# Reading a Minibinder Against a Bacterial Phosphatase

The target is a bacterial phosphotyrosine protein phosphatase I domain-containing protein. Every structure and every binding outcome below comes out of a model; none was measured.

Target sequence: MKVLFVCKANVGRSQVAQVRFEQLSNHESYCAGIGVAEQVAQRPSSKLKDIPNLRAVEYVKTKLGVDLSERDRRQLTPGMIDDMDLAIIIHDKAEWPDYLKEDGKVVFWDIPDTPGMDDEAAGKLWDQVQLRVKELVQEIG

Starting minibinder sequence: MEVIDPFDEKKSLQQIKEIISNAKASGEKELRLIQRLLLRREDGEYEEVDIPYDIPVNKNKSQEKIDREAEFVAKLLAAIYKRYN

Folding the sequences together gives this model.
Amino acid sequence: MKVLFVCKANVGRSQVAQVRFEQLSNHESYCAGIGVAEQVAQRPSSKLKDIPNLRAVEYVKTKLGVDLSERDRRQLTPGMIDDMDLAIIIHDKAEWPDYLKEDGKVVFWDIPDTPGMDDEAAGKLWDQVQLRVKELVQEIG
Amino acid sequence: MEVIDPFDEKKSLQQIKEIISNAKASGEKELRLIQRLLLRREDGEYEEVDIPYDIPVNKNKSQEKIDREAEFVAKLLAAIYKRYN
């Protein structure tokens, strides 16, 4: 299967999900963010190492043993969804662009973003993402 | 890598449609487009910022889907240009 994990910024939730899914399965997976282009316009680089707050990069390195620092964030496009068997949108449905509609391919995970949280609280949310990924892998085999 | 100046949304749309169609015809699976902006820093100097868009292409993608993808990207490029340039 081809599985796409999507959040807002493609920094935390979608990155954690993609890395963990890849570790737990032989299925192909990708990640993207709804608002990446706008964020890169505000700051000079798409690379994760250049974002203001590296706690997601540190979480993935510490918890999953993967260094994401050189990874580019990817802007979600409708075409990315077309090529997938499953698209997991880990972002508030009230903020979905009009090309996202929940159906048999596009699935919502209600796990909030981390702005305003301390590092411990953010880590617990990303632990929740990992758990949901494990459940998904068990479901699809 | 294709660099797109989003100054004119209609020209960007035509350019993007052609680029995606050519990539599909060539058998490419992914195409990277770059939106290049000049942002003014606090010191008054300009910084060039490259915003990448990874466009999936494949030989089975319909013209309707190519057009939709091109329209989405062109509209987003124009919106970003107007807001940040």

## Lys65→His + Arg83→Trp

Does Lys65→His + Arg83→Trp leave the binding affinity of the binder intact? No, predicted affinity drops sharply, so the parent, meaning the best design so far, remains the starting design. Both residues sit on the binder's second helix. In the parent, Lys65 packs against the target's Asp82, and Arg83 forms a salt bridge with the target's Glu38. The mutant has no reliable modelled placement, so its new contacts can't be read. Trp carries no positive charge to pair with Glu38, which may contribute, but the two mutations are not separated here.

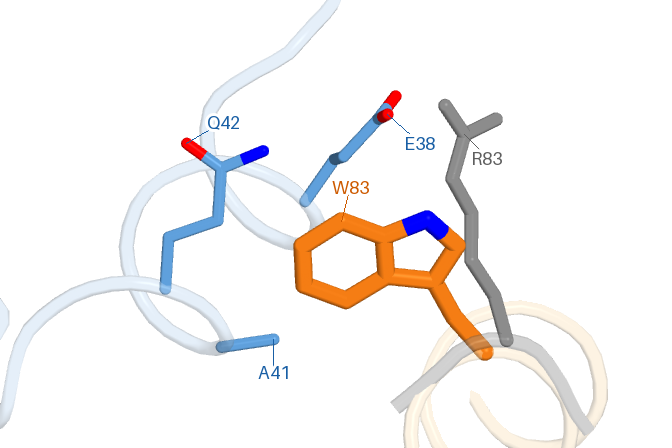
Arg83→Trp laid onto the earlier design's pose, with the old side chain gray, the new one orange, and the target's Glu38, Ala41 and Gln42 blue. Here and below, any dashes link polar atoms that lie close in one sampled model; the text follows the consensus of the predictions, so the two can differ.

## Phe72→Leu

Would the Phe72→Leu substitution tend to improve or spoil binding to the target? It seems to do neither: predicted binding stays about the same, and the parent is kept. Phe72, on the second helix, packs against the target's Thr77, Pro78 and Tyr99. Leu72 keeps Pro78 and Tyr99 but loses Thr77. Elsewhere, Arg32 loses its salt bridge with the target's Asp72, while the binder's Leu39 gains packing on Ala41. Leu is smaller than Phe but still greasy, which probably explains why most of this contact survives.

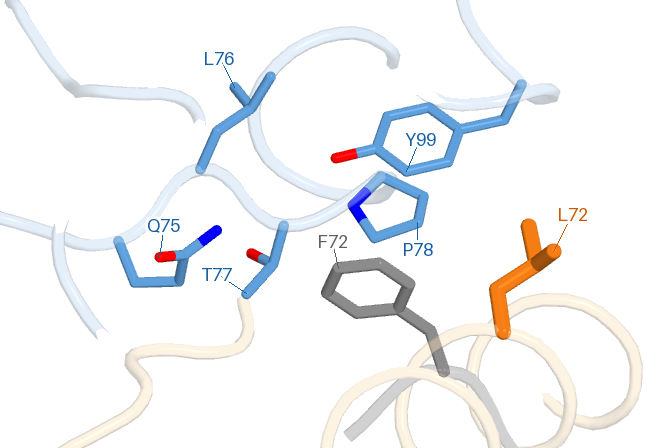
Phe72→Leu beside the target's Gln75, Leu76, Thr77, Pro78 and Tyr99.

## Ala78→Leu

Suppose someone swapped in Ala78→Leu. Would that be an upgrade for binding? Yes, a large one by prediction, and Leu78 is carried forward in the new parent. Oddly, position 78 on the second helix has no steady contact with the target before or after the mutation. Around it, Arg32 now packs on the target's Asp72 and Leu39 on Ala41, while the binder's Tyr84 gives up its contacts with Ala41 and Gln42. These shifts don't account for so large a gain. A larger nonpolar side chain may steady the binder itself, but that is only an inference.

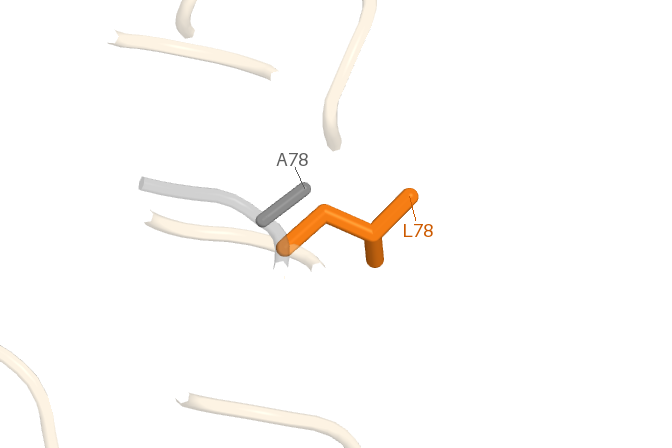
Ala78→Leu on the binder, where no target residue is close enough to be drawn.

## Lys65→Ala + Arg68→Glu

Does Lys65→Ala + Arg68→Glu help or hurt? It hurts, with a large predicted loss, and the parent stays put. Both positions are on the second helix. Lys65 only grazes the target's Asp82 in this parent, whereas Arg68 holds it in a salt bridge. Neither Ala65 nor Glu68 keeps a steady contact. The binder's Lys61 picks up a salt bridge with the target's Asp83, evidently without making up the difference. Glu68 brings negative charge towards an acidic patch, a likely part of the problem, though the mutations are tested only together.

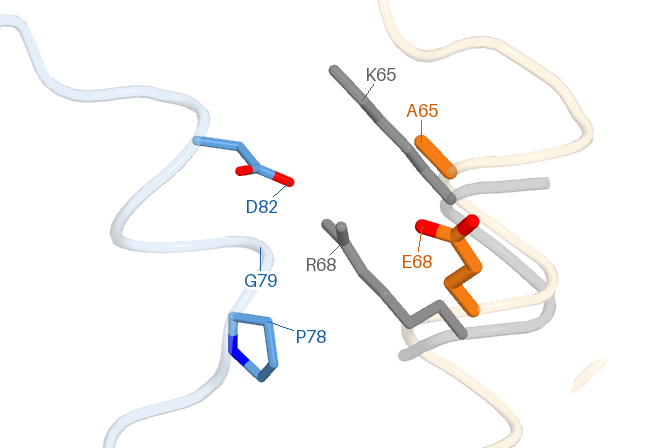
Lys65→Ala and Arg68→Glu beside the target's Pro78, Gly79 and Asp82.

## Ile51→Val + Ile80→Trp

Does Ile51→Val + Ile80→Trp leave the binding affinity intact? No, predicted affinity falls steeply, and neither mutation is kept. Ile51, on the second strand, packs on the target's Ala37. Ile80, on the second helix, packs on Ala37, Glu38 and Ala41. The model can't place the mutant with confidence, so there are no new contacts to compare. Trp is much bulkier than Ile and may be hard to fit beside these residues, but the pair leaves the blame unassigned.

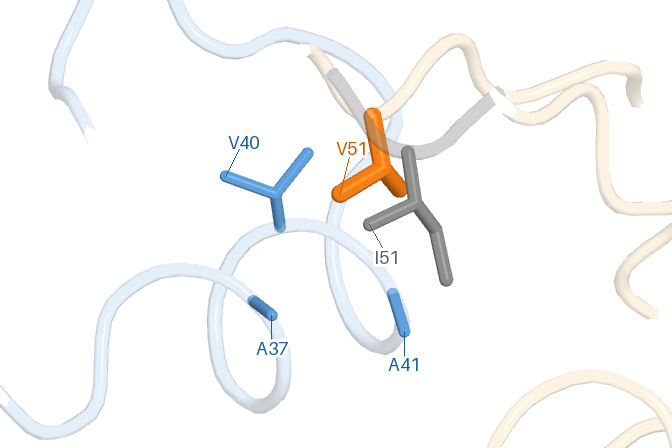
Ile51→Val beside the target's Ala37, Val40 and Ala41.

## Phe72→Leu + Ile80→Val

Would Phe72→Leu + Ile80→Val improve or spoil binding? It tends to spoil it, by a wide predicted margin, and the parent is unchanged. Leu72 keeps the target's Pro78 and Tyr99 but loses Leu76 and Thr77. Val80 merely brushes Ala37 and Glu38, where Ile80 packed on both and on Ala41. Arg68 also loses its salt bridge with the target's Asp82. Phe72→Leu alone made little difference in the starting design, so the smaller Val80 is a suspect, though not a proven one: the parent has changed since then.

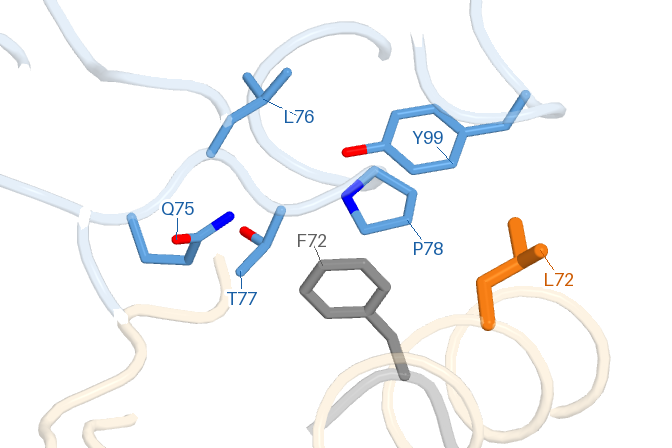
Phe72→Leu beside the target's Gln75, Leu76, Thr77, Pro78 and Tyr99.

## Pro52→Phe + Asn58→Ile

Suppose someone swapped in Pro52→Phe + Asn58→Ile. Would that be an upgrade? No, a severe downgrade in the predictions, and the parent survives. Pro52, on the second strand, lies at the edge of contact with the target's Val40, Ser46 and Gln75; Asn58, in a loop, is similarly marginal to Asp83. Phe52 packs on Ser46 and Asp72, and Ile58 packs on Asp83, so both positions gain contact. Elsewhere, Glu69 stops packing on Thr77 and Leu76 on Ala37. Placing a nonpolar Ile against a charged Asp may be costly, but the contacts don't settle which mutation matters.

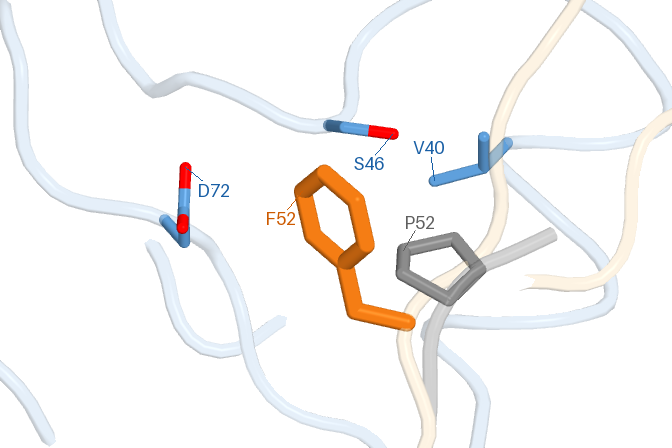
Pro52→Phe beside the target's Val40, Ser46 and Asp72.

## Phe72→Val

Does Phe72→Val help or hurt? It hurts: predicted binding is plainly worse, and Phe72 stays in the parent. Val72 still packs on the target's Pro78 and Tyr99 but no longer reaches Leu76 or Thr77. Arg32 and Leu39 also lose their packing on the target's Asp72 and Ala41, while Tyr84 regains contact with Ala41 and Gln42. Val is smaller than both Phe and Leu, so it may simply fill too little of this site.

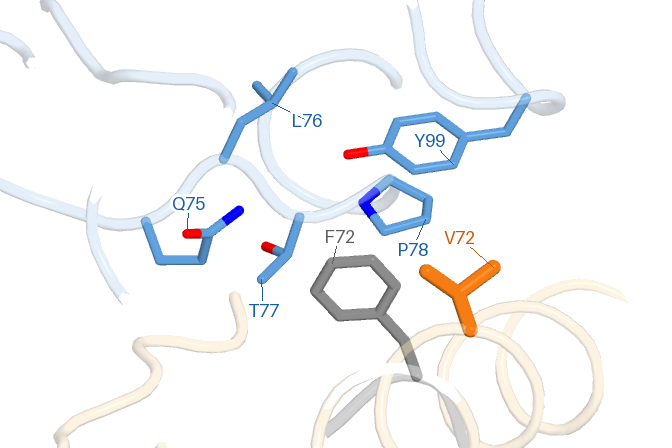
Phe72→Val beside the target's Gln75, Leu76, Thr77, Pro78 and Tyr99.

## Pro6→Glu + Leu76→Gln

Does Pro6→Glu + Leu76→Gln leave the binding affinity intact? No, predicted affinity actually increases, and both mutations join Leu78 in the new parent. Position 6, in a loop, has no steady target contact with either residue. Leu76, on the second helix, packs on the target's Ala37 and Gln75; Gln76 keeps only Gln75. Arg68 gains packing on the target's Pro78, while Arg32 loses its packing on Asp72. A polar Gln may suit the polar Gln75 better than Leu does, but the improvement belongs to the pair.

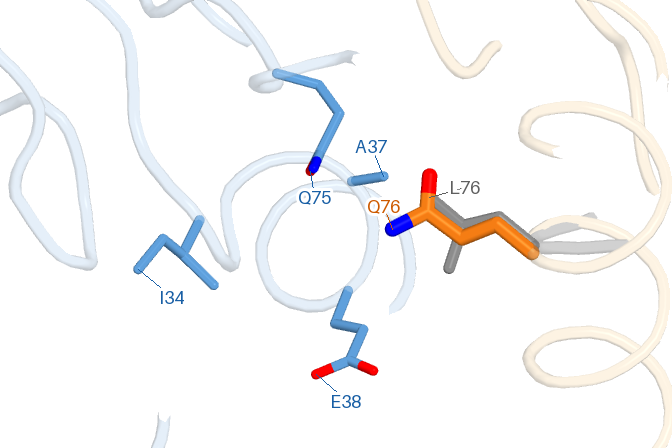
Leu76→Gln beside the target's Ile34, Ala37, Glu38 and Gln75.

## Leu39→Ile + Gln76→Glu

Would Leu39→Ile + Gln76→Glu improve or spoil binding? It tends to spoil it, with predicted binding plainly worse, so the parent keeps Leu39 and Gln76. On the first strand, Ile39 packs on the target's Ala41 just as Leu39 did. On the second helix, Glu76 loses the contact with the target's Gln75 that Gln76 had. Ile80 also stops packing on Glu38. The negative charge of Glu may be unwelcome here, although the paired mutation leaves room for doubt.

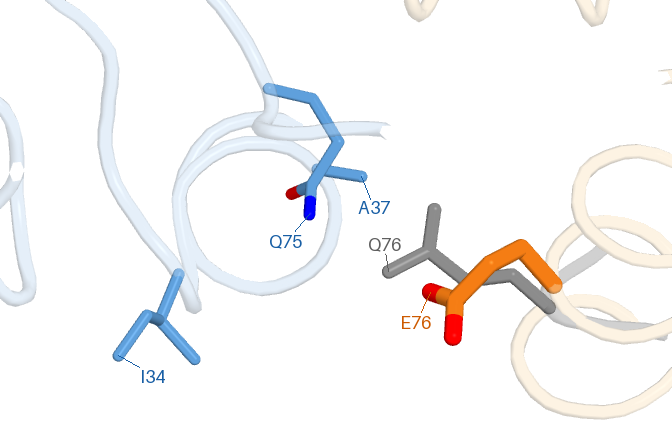
Gln76→Glu beside the target's Ile34, Ala37 and Gln75.

## Val49→Leu + Arg68→Asp

Suppose someone swapped in Val49→Leu + Arg68→Asp. Would that be an upgrade? No, a steep predicted downgrade, and the parent stands. Val49, on the second strand, packs on the target's Val40 and Pro44; Leu49 shifts to Ala41. Arg68 packs on Pro78 and forms a salt bridge with the target's Asp82, while Asp68 holds nothing steadily. Lys65 takes up a salt bridge with Asp82, yet the mutant still fares badly. Asp68 has the wrong charge to pair with Asp82, a plausible cause that this double mutant can't isolate.

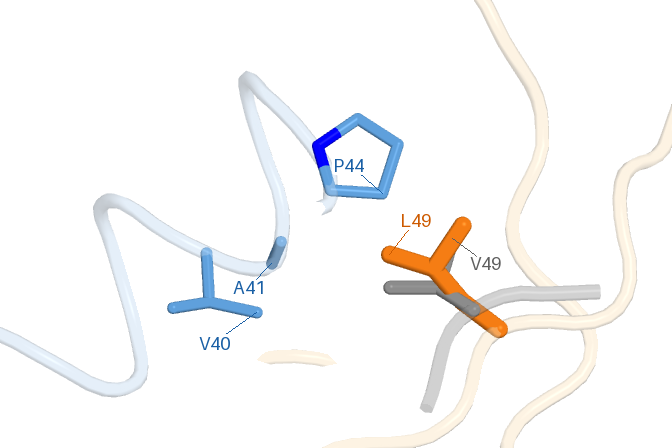
Val49→Leu beside the target's Val40, Ala41 and Pro44.

## Ile51→Arg

Does Ile51→Arg help or hurt? It hurts, and the predicted loss is large, so Ile51 remains in the parent. This time the mutation stands alone. Ile51 packs on the target's Ala37 from the second strand; with Arg51, the model finds no placement it can trust. A long, charged side chain is probably a poor replacement for a nonpolar one beside a small nonpolar Ala.

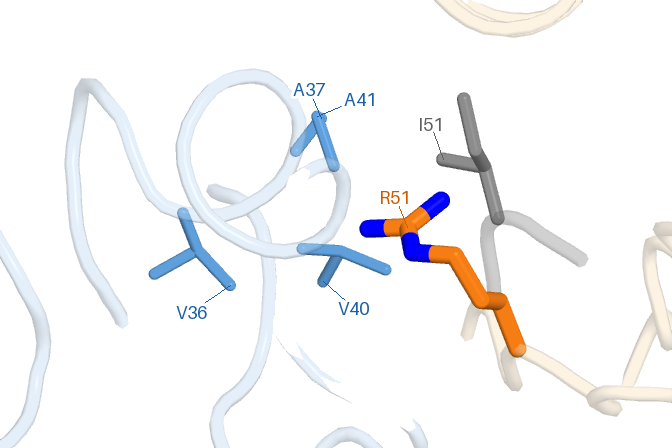
Ile51→Arg beside the target's Val36, Ala37, Val40 and Ala41.

## Arg32→Trp + Tyr53→Arg

Does Arg32→Trp + Tyr53→Arg leave the binding affinity intact? No, predicted affinity drops heavily, and the parent is retained. Arg32, on the first strand, forms a salt bridge with the target's Asp72. Tyr53, on the second strand, packs on the target's Gln75. The mutant's pose is too uncertain to reveal what replaces these contacts. Trp can't supply the positive charge that pairs with Asp72, which may matter, but the share owed to each mutation is unknown.

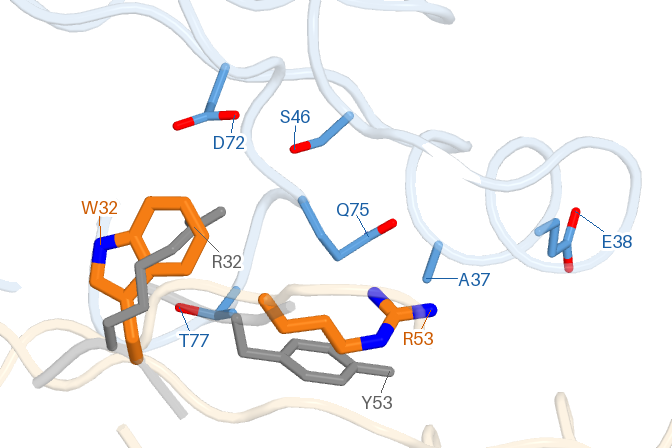
Arg32→Trp and Tyr53→Arg laid onto the earlier design's pose, beside the target's Ala37, Glu38, Ser46, Asp72, Gln75 and Thr77.

## Lys65→Leu + Phe72→Trp

Would Lys65→Leu + Phe72→Trp improve or spoil binding? It seems to do neither; the prediction is about level, and the parent doesn't change. Leu65 scarcely meets the target's Asp82, on which Lys65 packs. Trp72 keeps Phe72's contacts with Thr77, Pro78 and Tyr99 and adds Gln75. Arg68 loses its packing on Pro78. Trp is, like Phe, large and aromatic, so it plausibly serves the same role at position 72.

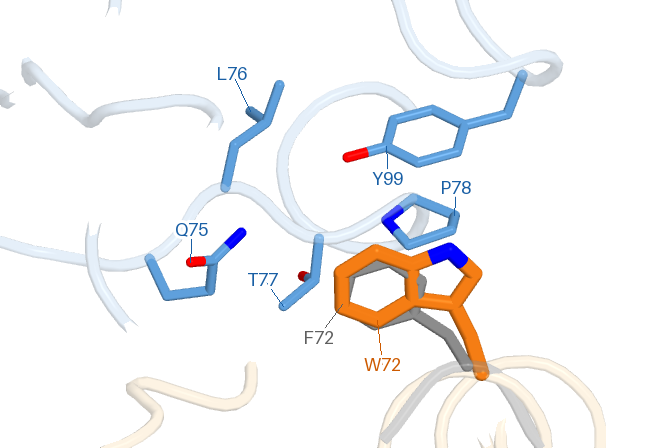
Phe72→Trp beside the target's Gln75, Leu76, Thr77, Pro78 and Tyr99.

## Glu30→Lys + Pro56→Ala

Suppose someone swapped in Glu30→Lys + Pro56→Ala. Would that be an upgrade? No, more of a wash in the predictions, and the parent carries on. Glu30, on the first strand, forms a salt bridge with the target's Arg74; Lys30 has no steady contact. Pro56, on the second strand, packs on Gly79 and Met80, whereas Ala56 just touches Asp83. Losing this much might be expected to cost more. Perhaps the binder's Asp54, which also pairs with Arg74, provides enough opposite charge.

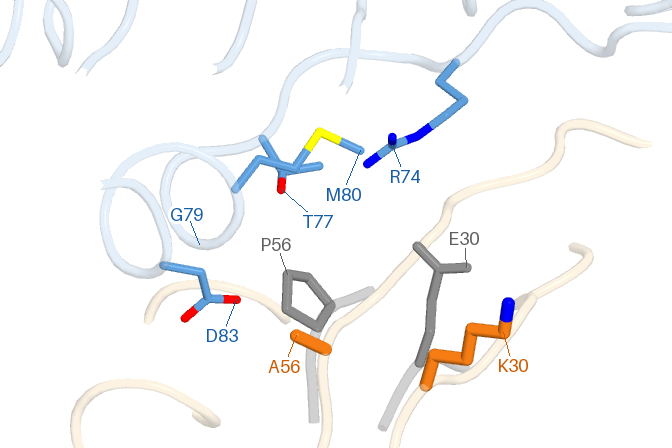
Glu30→Lys and Pro56→Ala beside the target's Arg74, Thr77, Gly79, Met80 and Asp83.

## Ile51→Lys + Phe72→Leu

Does Ile51→Lys + Phe72→Leu help or hurt? It hurts, again with a large predicted loss, and neither mutation is adopted. The parent's Ile51 packs on the target's Ala37, and its Phe72 on Thr77, Pro78 and Tyr99. No dependable pose emerges for the mutant. Lys51, like the Arg51 tried alone, puts a charge where a nonpolar side chain sat, making it the likelier culprit, though the pair can't prove it.

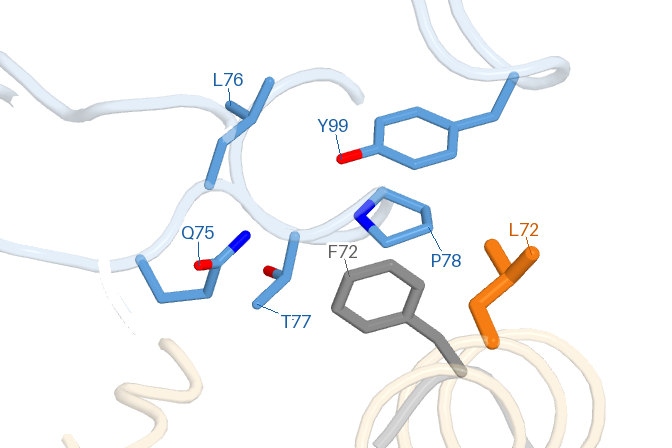
Phe72→Leu laid onto the earlier design's pose, beside the target's Gln75, Leu76, Thr77, Pro78 and Tyr99.

## Pro56→Glu

Does Pro56→Glu leave the binding affinity intact? Yes, predicted affinity is about the same, and Pro56 stays in the parent. Pro56 packs on the target's Gly79 and Met80; Glu56 packs on Asp83 instead, close to its like charge. That looks unfavorable on paper, and the contacts don't explain why the mutant is tolerated.

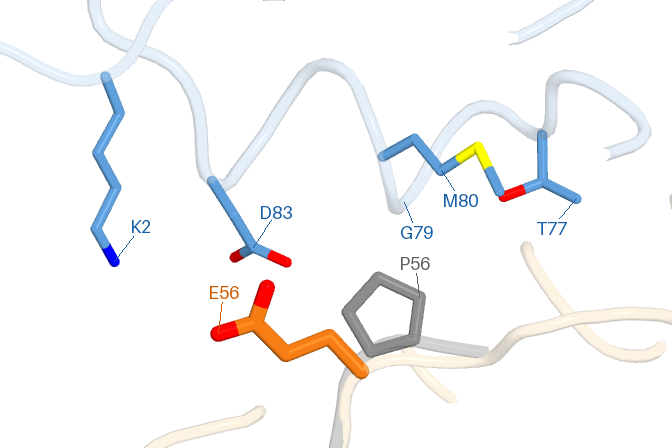
Pro56→Glu beside the target's Lys2, Thr77, Gly79, Met80 and Asp83.

## Pro52→Lys

Would Pro52→Lys improve or spoil binding? It seems to do neither, by prediction, and the parent is left as it was. Pro52 has only marginal contact with the target's Val40, Ser46 and Gln75. Lys52 is equally marginal to Ser46, Asp72 and Gln75, while Gln76 gains a hydrogen bond to Glu38. With so little contact at stake, a small effect is unsurprising.

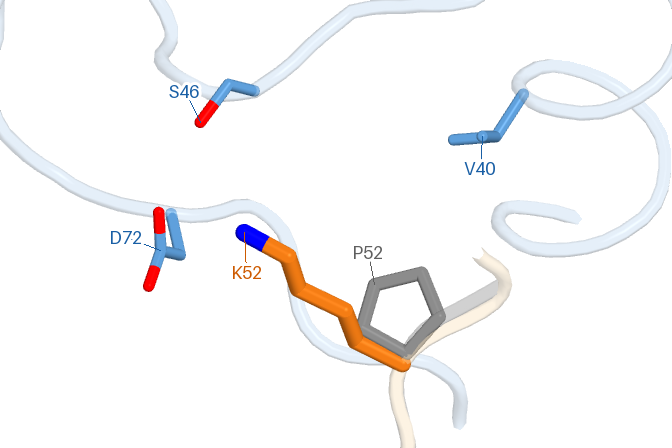
Pro52→Lys beside the target's Val40, Ser46 and Asp72.

## Leu39→Ile + Pro52→Ile

Suppose someone swapped in Leu39→Ile + Pro52→Ile. Would that be an upgrade? No, another wash in the predictions, so the parent keeps Leu39 and Pro52. Ile39 touches the target's Ala41 more lightly than Leu39 does, and Ile52 is still peripheral, near Ser46 and Gln75. Pro56 gains packing on Asp83. Leu and Ile are similar in size and both nonpolar, which fits the small effect.

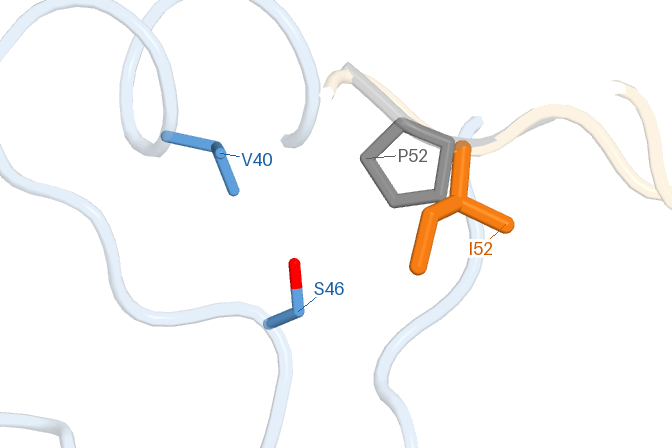
Pro52→Ile beside the target's Val40 and Ser46.

## The Best Design

The best design overall is the parent carrying Ala78→Leu, Pro6→Glu and Leu76→Gln, predicted to bind far better than the starting design.

Final minibinder sequence: MEVIDEFDEKKSLQQIKEIISNAKASGEKELRLIQRLLLRREDGEYEEVDIPYDIPVNKNKSQEKIDREAEFVAKQLLAIYKRYN

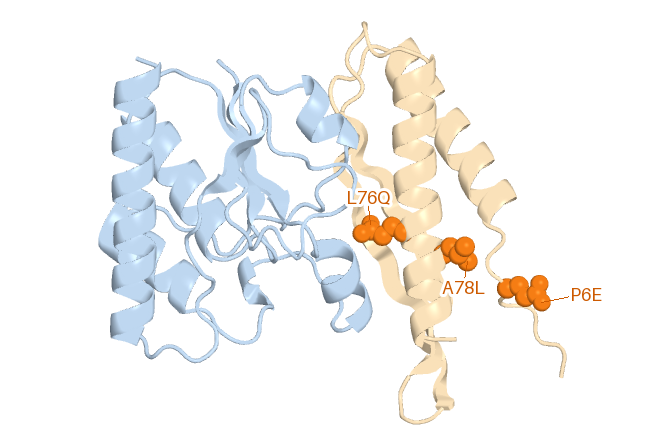
The whole final complex, with the target pale blue, the binder pale orange, and the side chains that differ from the start shown as orange spheres.

## What This Target Wants From a Binder

The predictions favor a nonpolar side chain at position 51, facing the target's Ala37. Arg fails there alone, and Lys fails in a pair. Ile is also the safest choice at 80, since Val and Trp both appear in poor mutants, though never alone. Position 72 wants bulk against Thr77, Pro78 and Tyr99: Phe serves well, Leu and Trp are tolerated in the settings tried, and Val is worse.

Position 68 favors a positive charge facing the target's Asp82. Glu and Asp both accompany large losses, always with a second mutation. Keeping Arg32 opposite Asp72 and Tyr53 against Gln75 is prudent, because replacing them together is costly. At 76, neutral Gln looks better than Glu; Leu39→Ile was harmless in its other pairing, which points towards Glu as the problem.

Positions 52 and 56 are more forgiving, although Phe52 combined with Ile58 does badly. Leu78 is a reminder that a large predicted gain can come from a residue that makes no steady contact with the target. Above all, the predictions advise against placing charge at 51, acid at 68, or too small a side chain at 72.